A methionine at the very tip of the target chain marks this site on a bacterial DUF4325 domain-containing protein. The site runs from that N-terminal loop across a strand to neighbouring helices, and the binder is a 126-residue nanobody.

Target sequence: MFGFNKMVIELKKIGTTLISRQTGKEAFLAIQPILQNLKSDEKVEIDFEGVMTFSPSWGAEFLMPLFKKYGQNLILKNTHNGSVQSTLEFLEQIENIKFKK

Starting nanobody: QVQLQESGGGLVQAGGSLRLSCAASGRTKSIQIMGWYRQAPGKEREFVATIYIHGYTDYADSVKGRFTISRDNAKNTVYLQMNSLKPEDTAVYYCAANLKIIILRIARKASGYDYWGQGTQVTVSS

Modelled complex:
Amino acid sequence: MFGFNKMVIELKKIGTTLISRQTGKEAFLAIQPILQNLKSDEKVEIDFEGVMTFSPSWGAEFLMPLFKKYGQNLILKNTHNGSVQSTLEFLEQIENIKFKK
Amino acid sequence: QVQLQESGGGLVQAGGSLRLSCAASGRTKSIQIMGWYRQAPGKEREFVATIYIHGYTDYADSVKGRFTISRDNAKNTVYLQMNSLKPEDTAVYYCAANLKIIILRIARKASGYDYWGQGTQVTVSS
Repeated sequence: MFGFNKMVIELKKIGTTLISRQTGKEAFLAIQPILQNLKSDEKVEIDFEGVMTFSPSWGAEFLMPLFKKYGQNLILKNTHNGSVQSTLEFLEQIENIKFKK
Repeated sequence: QVQLQESGGGLVQAGGSLRLSCAASGRTKSIQIMGWYRQAPGKEREFVATIYIHGYTDYADSVKGRFTISRDNAKNTVYLQMNSLKPEDTAVYYCAANLKIIILRIARKASGYDYWGQGTQVTVSS
């Protein structure tokens, strides 16, 4: 708040099991008002700490629009959970992209 | 990691104004969201207002148009300007903060915040 130029989004407070396409889209829409004033050089970090299940459908609705908008300014943290890693690798393959960590 | 100290509460007549302050210390540069909650005797703690790192604000319907949340980054302080006060606004007012962004639905719940102040009493007399 007082002097940083990055945002840190805490996924575990949305839920620890992030599965359905619908709830992934709802989460993406719910964060949009908060992001509207983000400057072009500012980072958006997604913190996966505490996430136990992360599905390709949820990831596609939440992460892919963020990646399209922020590119290299989208940074993924604490992604070592097996479900998270599998989904990220799948999205990277299907969309032909590489997330920044 | 973060300490919050509220001030500015007191006794005021209906229709009057007060400004609450919440001074933050510790890891203040890591704070992503701050908010105000209030608790009247015998009631649950209820959402009042919130401010996000890039200035987005949200308000409970009961205070919209009367209360304004704002910040002073140089003083590590968030304010609640309370105008047109009503006896129903009588409560202990709490400042809350989180080091990570939480979505609007969760930010309206006390359980969304990791750090809390001790509260300041606001009493609005008829």

Nothing here comes from experiment: every structure and outcome is computed. Each variant carries mutations in the nanobody and is compared with the parent, the best design so far. Numbering is sequential along each chain and follows no antibody scheme.

## Position 56

Suppose someone claims that p.Tyr56Phe impairs recognition of the target. Is that true? No, predicted recognition stays steady, and the parent is kept.

In CDR2, Tyr56 rests against target Pro33 and Ile34. Phenylalanine keeps only the Pro33 contact, and binder His54 loses its backbone hydrogen bond to target Asn37. Neither that bond nor the tyrosine hydroxyl seems essential.

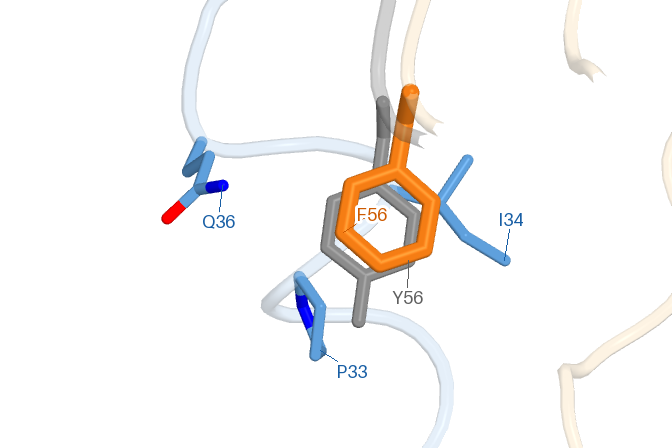
The p.Tyr56Phe site, with the old side chain gray, the new one orange, and target Pro33, Ile34 and Gln36 blue. Dashes in these pictures mark polar contacts in a single prediction; the text counts only contacts that most of the models share.

## Positions 31, 100 and 101

Can you say whether the binder attaches better after p.Ile31Met/p.Lys100Pro/p.Ile101Met? It is predicted to attach far less well.

In the parent, Ile31 touches target Met1 and Phe2, Lys100 forms salt bridges with target Asp47 and Glu49, and Ile101 pairs its backbone with target Val8 and Glu10. The variant cannot be placed reliably. Proline removes the charge and may distort the adjacent pairing, though any of the mutations could contribute.

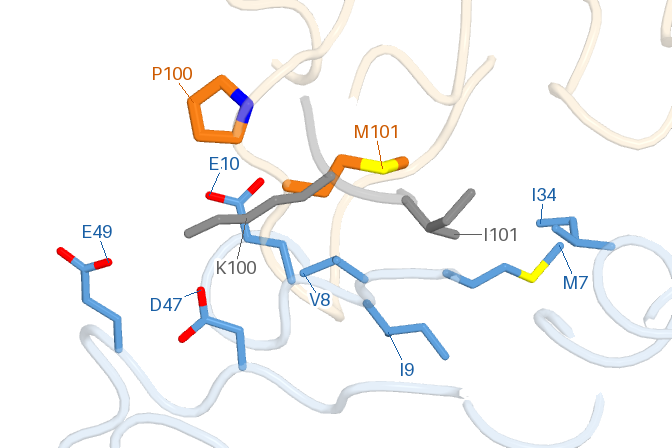
Mutations p.Lys100Pro/p.Ile101Met laid onto the parent's pose, near target Val8, Glu10, Asp47 and Glu49.

## Position 52

Does p.Tyr52Gly make the association less stable? Yes, the modelled association is far less stable.

Binder Tyr52 leans on Ile34 in a target helix. With glycine, no dependable arrangement emerges. Deleting the ring probably uncovers a hydrophobic surface and may also loosen CDR2.

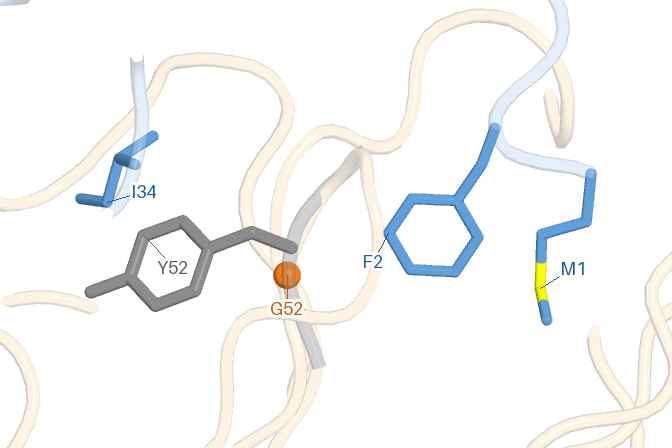
The p.Tyr52Gly site with target Met1, Phe2 and Ile34.

## Position 53

Which binds more strongly, p.Ile53Trp or the parent? The parent does, according to the prediction.

Binder Ile53 fits against target Met1 and Met7. Tryptophan is also hydrophobic but may be too bulky for this space, although its own contacts remain uncertain.

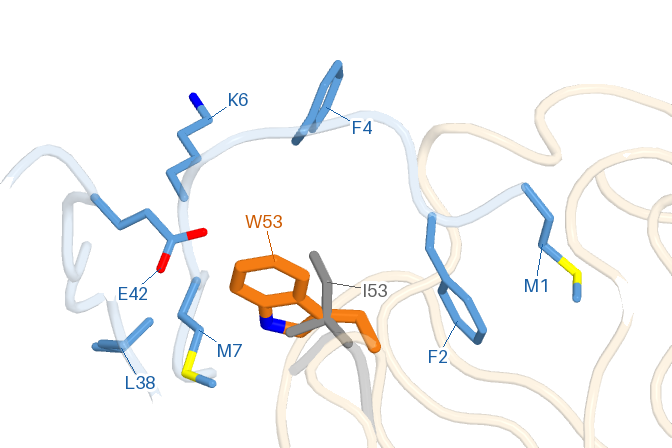
The p.Ile53Trp site with target Met1, Phe2, Met7 and Leu38.

## Positions 52, 100 and 102

Is it true that p.Tyr52Leu/p.Lys100Val/p.Ile102Leu would impair recognition? It is, and the predicted loss is large.

The variant gives up the ring beside target Ile34 and the charge facing target Asp47 and Glu49, while reshaping the side chain against target Lys13. It has no trustworthy pose, and the three effects cannot be separated.

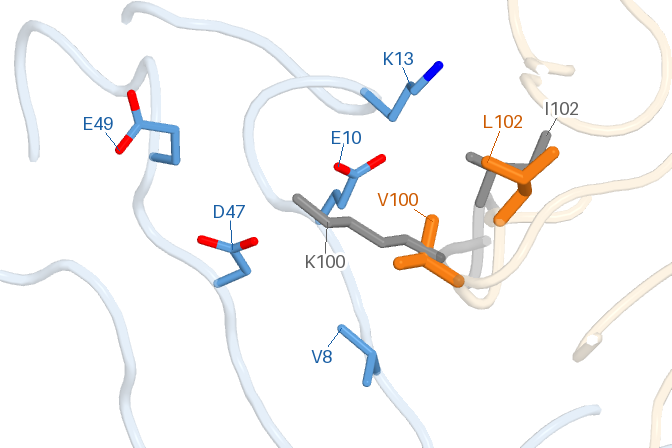
Mutations p.Lys100Val/p.Ile102Leu with target Glu10, Lys13, Asp47 and Glu49.

## Positions 30, 106 and 112

Would you expect better attachment after p.Ser30Phe/p.Ile106Tyr/p.Gly112Trp? Computed attachment is much poorer.

The parent's Ser30 only grazes target Phe4. Its Ile106 lies against target Lys13, which also hydrogen-bonds to the backbone of binder Gly112. Large rings may crowd that lysine, but the variant's placement is too unsure to confirm this.

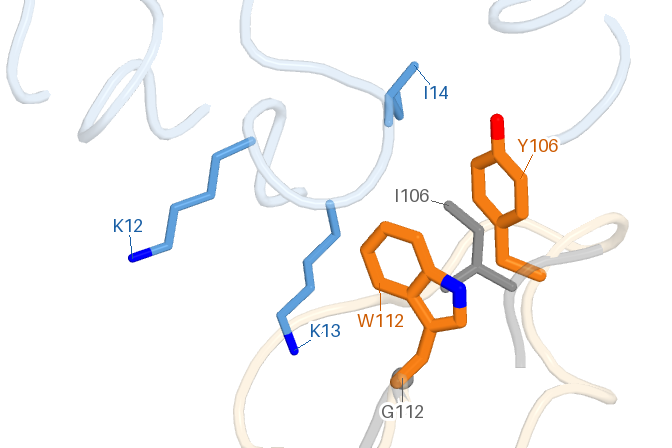
Mutations p.Ile106Tyr/p.Gly112Trp with target Lys12, Lys13 and Ile14.

## Positions 29, 31 and 56

Is the complex less stable with p.Lys29Ile/p.Ile31Met/p.Tyr56Ser? Yes, its predicted stability falls sharply.

In the parent, Lys29 and Ile31 of CDR1 cover target Met1, Phe2 and Phe4, while Tyr56 covers target Pro33 and Ile34. No clear binding mode emerges for the variant. Disturbing both hydrophobic patches together may be the cause.

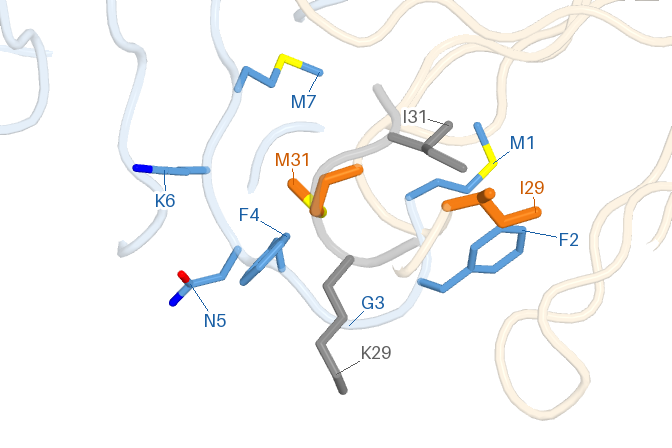
Mutations p.Lys29Ile/p.Ile31Met laid onto the parent's pose, near target Met1, Phe2 and Phe4.

## Position 31

Rank p.Ile31Pro against the parent: which holds the target more strongly? The parent is predicted to, by a wide margin.

Besides touching target Met1 and Phe2, binder Ile31 makes a backbone hydrogen bond with Met1. Proline has no amide hydrogen and restricts backbone shape, so it plausibly upsets this part of CDR1. Its new contacts cannot be assigned.

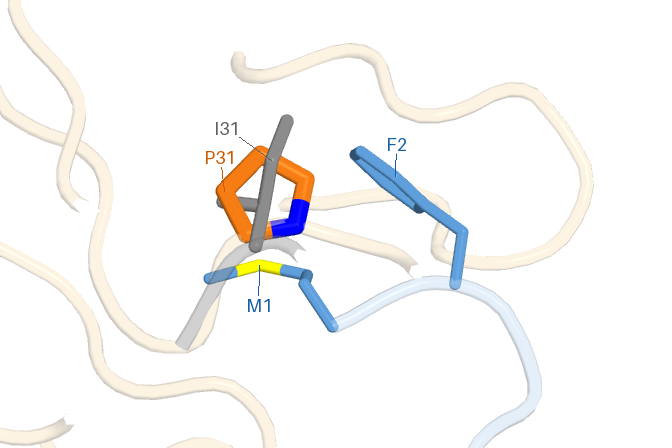
Mutation p.Ile31Pro laid onto the parent's pose, beside target Met1 and Phe2.

## Positions 29, 56 and 104

Consider the claim that p.Lys29Ser/p.Tyr56Ile/p.Leu104Pro impairs recognition. Does it hold? No, predicted recognition improves greatly, and this variant becomes the parent.

Where Lys29 lies against target Phe4, Ser29 makes a backbone-to-backbone hydrogen bond with target Gly3. Position 56 trades target Pro33 and Ile34 for Gln36. Pro104 keeps leucine's contact with target Ile34 and meets Ala30 in place of Pro33.

Contacts around the target's tip also shift. Met1 loses its backbone bond with binder Ile31 and its packing with binder Ile51 and Ile53, and bonds to the backbone of framework Asn73. Target Phe2 gains binder Ile53 and Arg71 as neighbours. A better seated N-terminus or a stiffer CDR3 could explain the gain, but no single mutation can take the credit.

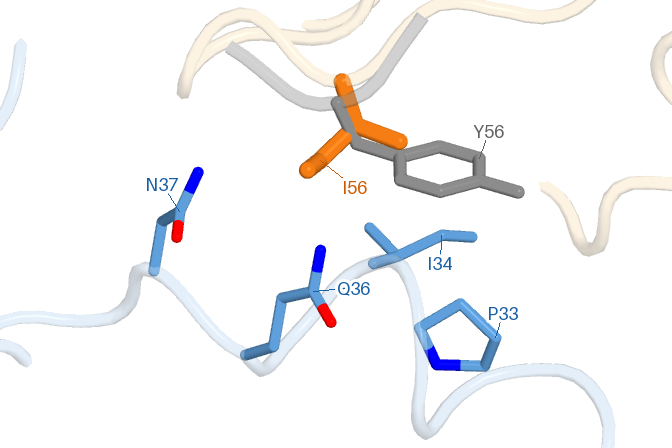
The p.Tyr56Ile site with target Pro33, Ile34, Gln36 and Asn37.

## Position 113

Does the binder attach better after p.Tyr113Trp? Yes, modelled attachment improves, and the mutation is carried forward.

Binder Tyr113 only brushes target Lys13, and tryptophan makes no consistent target contact. Binder Asn98 loses its hydrogen bonds to target Glu10 and Lys13, and binder Ile53 loses touch with target Phe4. These contacts do not explain the gain; an effect on CDR3's own shape is possible.

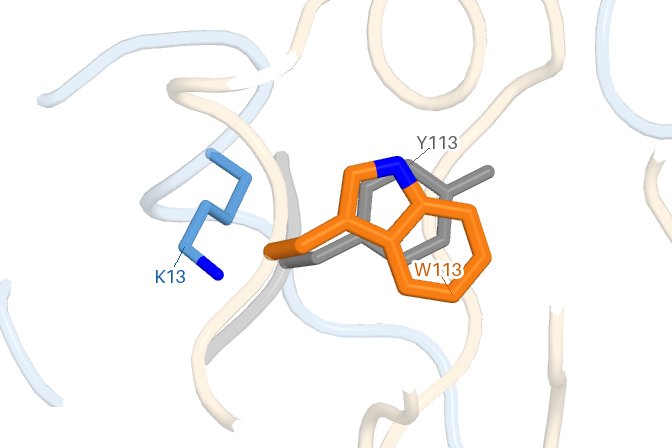
The p.Tyr113Trp site with target Lys13.

## Positions 52, 54 and 98

Does p.Tyr52Phe/p.His54Tyr/p.Asn98Phe destabilize the association? Yes, severely so in the prediction.

The parent's His54 nestles among target Met7, Asn37 and Leu38 and hydrogen-bonds to Glu42, a setting that tyrosine may overfill. However, the variant also alters Tyr52, against target Ile34, and Asn98, at the fringe of target Glu10 and Lys13. Without a reliable structure, the cause stays open.

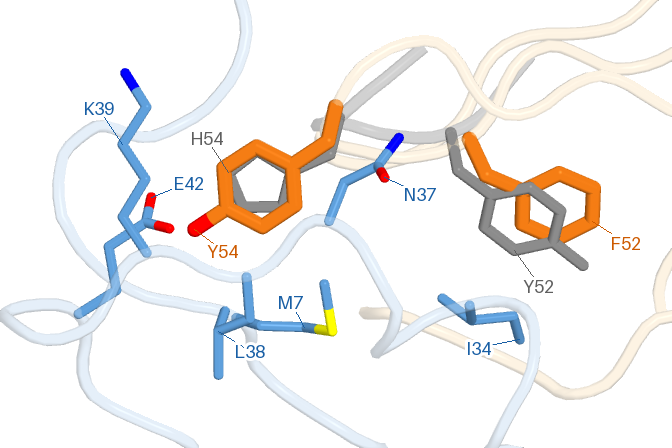
Mutations p.Tyr52Phe/p.His54Tyr laid onto the parent's pose, near target Met7, Ile34, Asn37 and Glu42.

## Position 52 again

Between p.Tyr52Asp and the parent, which binds more strongly? The parent is computed to be far stronger.

Aspartate loses tyrosine's packing with target Ile34 and merely skims target Phe2. Binder Ile103 picks up a contact with Ile34, while binder His54 loses its backbone bond to target Asn37. As with glycine, the likely problem is the loss of a broad side chain over a nonpolar patch, here compounded by charge.

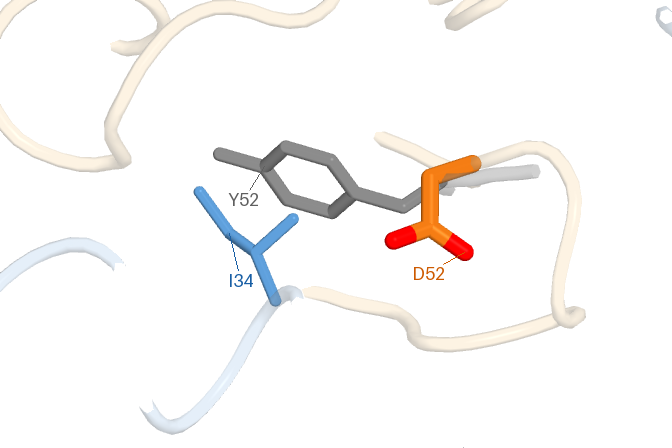
The p.Tyr52Asp site with target Ile34.

## Position 56 again

True or not: would p.Ile56Tyr impair recognition? Not true. Predicted recognition improves, making this the new parent.

The restored tyrosine exchanges isoleucine's contact with target Gln36 for Pro33 and Ile34. Elsewhere, binder Asn73 gains target Phe2 and binder Ile53 leaves target Gly3. Aromatic rings often stack well on proline, which would also explain why phenylalanine is tolerated. The earlier triple mutation therefore probably succeeds despite its isoleucine.

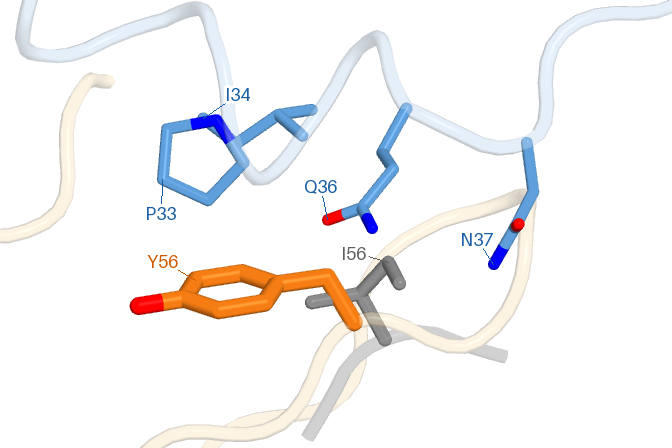
The p.Ile56Tyr site with target Pro33, Ile34, Gln36 and Asn37.

## Positions 52, 105 and 112

Can you tell whether p.Tyr52Met/p.Arg105Ile/p.Gly112Asp improves attachment? Attachment is predicted to be far weaker.

The parent's Tyr52 covers target Ile34, its Arg105 hardly reaches target Ile14, and its Gly112 backbone bonds to target Lys13. The variant finds no convincing fit. Losing the ring or adding a side chain at the glycine could each be costly, but neither is isolated here.

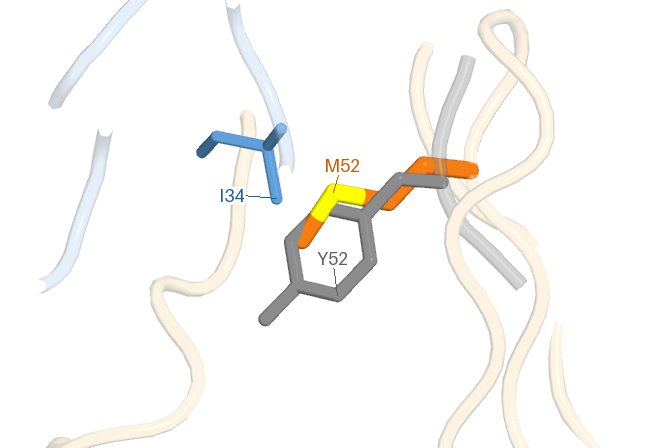
The p.Tyr52Met site with target Ile34.

## Positions 100, 101 and 114

Is the association less stable after p.Lys100Val/p.Ile101Lys/p.Asp114Trp? Yes, it is expected to be much less stable.

The mutations remove the charges that pair binder Lys100 with target Asp47 and binder Asp114 with target Lys13. They also put a charge where Ile101 sits among target Met7, Val8, Ile9 and Ile34. Each looks chemically unfavorable, though the resulting geometry is unresolved.

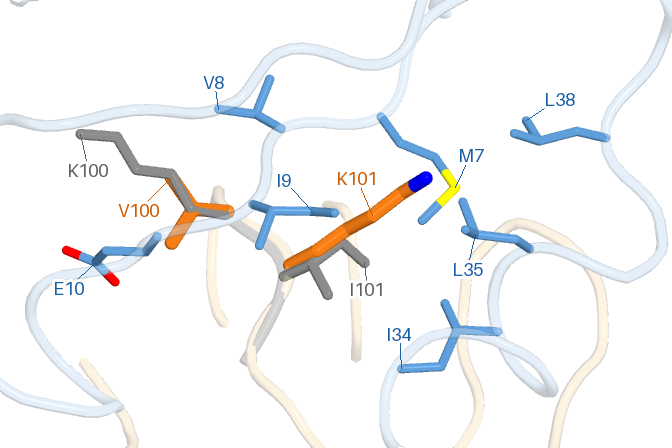
Mutations p.Lys100Val/p.Ile101Lys laid onto the parent's pose, near target Met7, Val8, Ile9, Glu10 and Ile34.

## Position 100

How does p.Lys100Ile rank against the parent? The parent binds far more strongly in the prediction.

Binder Lys100 stretches along target Val8 and Glu10 and forms a salt bridge with Asp47. Isoleucine is shorter, branched and uncharged, and the variant cannot be docked with confidence. This single mutation suggests that lysine's reach and charge matter, consistent with the combined variants carrying proline or valine here.

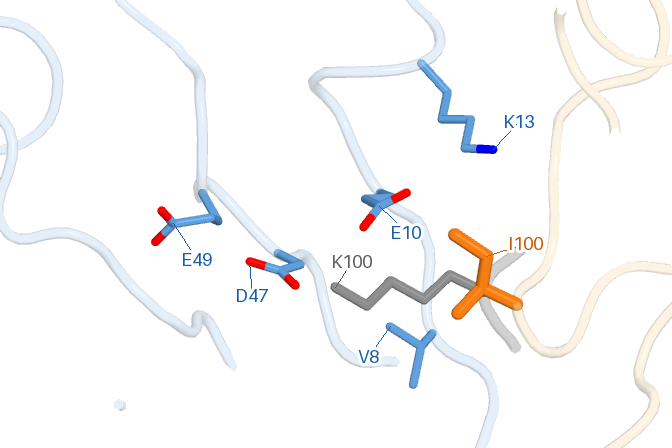
The p.Lys100Ile site with target Val8, Glu10, Asp47 and Glu49.

## What the target wants

The best design overall is p.Lys29Ser/p.Leu104Pro/p.Tyr113Trp relative to the start. It is predicted to bind far better, with a confidently modelled interface.

Its sequence: QVQLQESGGGLVQAGGSLRLSCAASGRTSSIQIMGWYRQAPGKEREFVATIYIHGYTDYADSVKGRFTISRDNAKNTVYLQMNSLKPEDTAVYYCAANLKIIIPRIARKASGWDYWGQGTQVTVSS

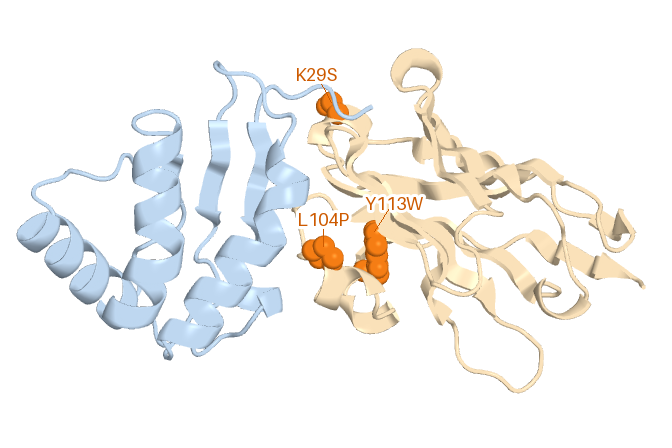
The whole complex, with the target pale blue, the binder pale orange and the side chains of p.Lys29Ser/p.Leu104Pro/p.Tyr113Trp as orange spheres.

Along the target's strand, the predictions favor a long, positive side chain at binder position 100, reaching target Asp47. Next to it, hydrophobic Ile101 pairs its backbone with target Val8 and Glu10. Binder Ile102, Ile106, Gly112 and Asp114 surround target Lys13, though these positions, like 101, are changed only in combination.

Over target Pro33 and Ile34, the predictions favor tyrosine at binder position 52 and an aromatic ring at 56. Nearby, binder position 53 does better with isoleucine than tryptophan, and His54 supplies packing and a hydrogen bond to target Glu42. The target's Met1 and Phe2 are held by binder Ile31 and Met34, helped by framework Arg71, Asn73 and Asn76. Binder Ser29 and Pro104 are supported only jointly, while Trp113 helps without a lasting target contact.

The predictions argue against glycine or aspartate at binder position 52, a bulky ring at 53, proline at 31 and short, uncharged replacements for Lys100.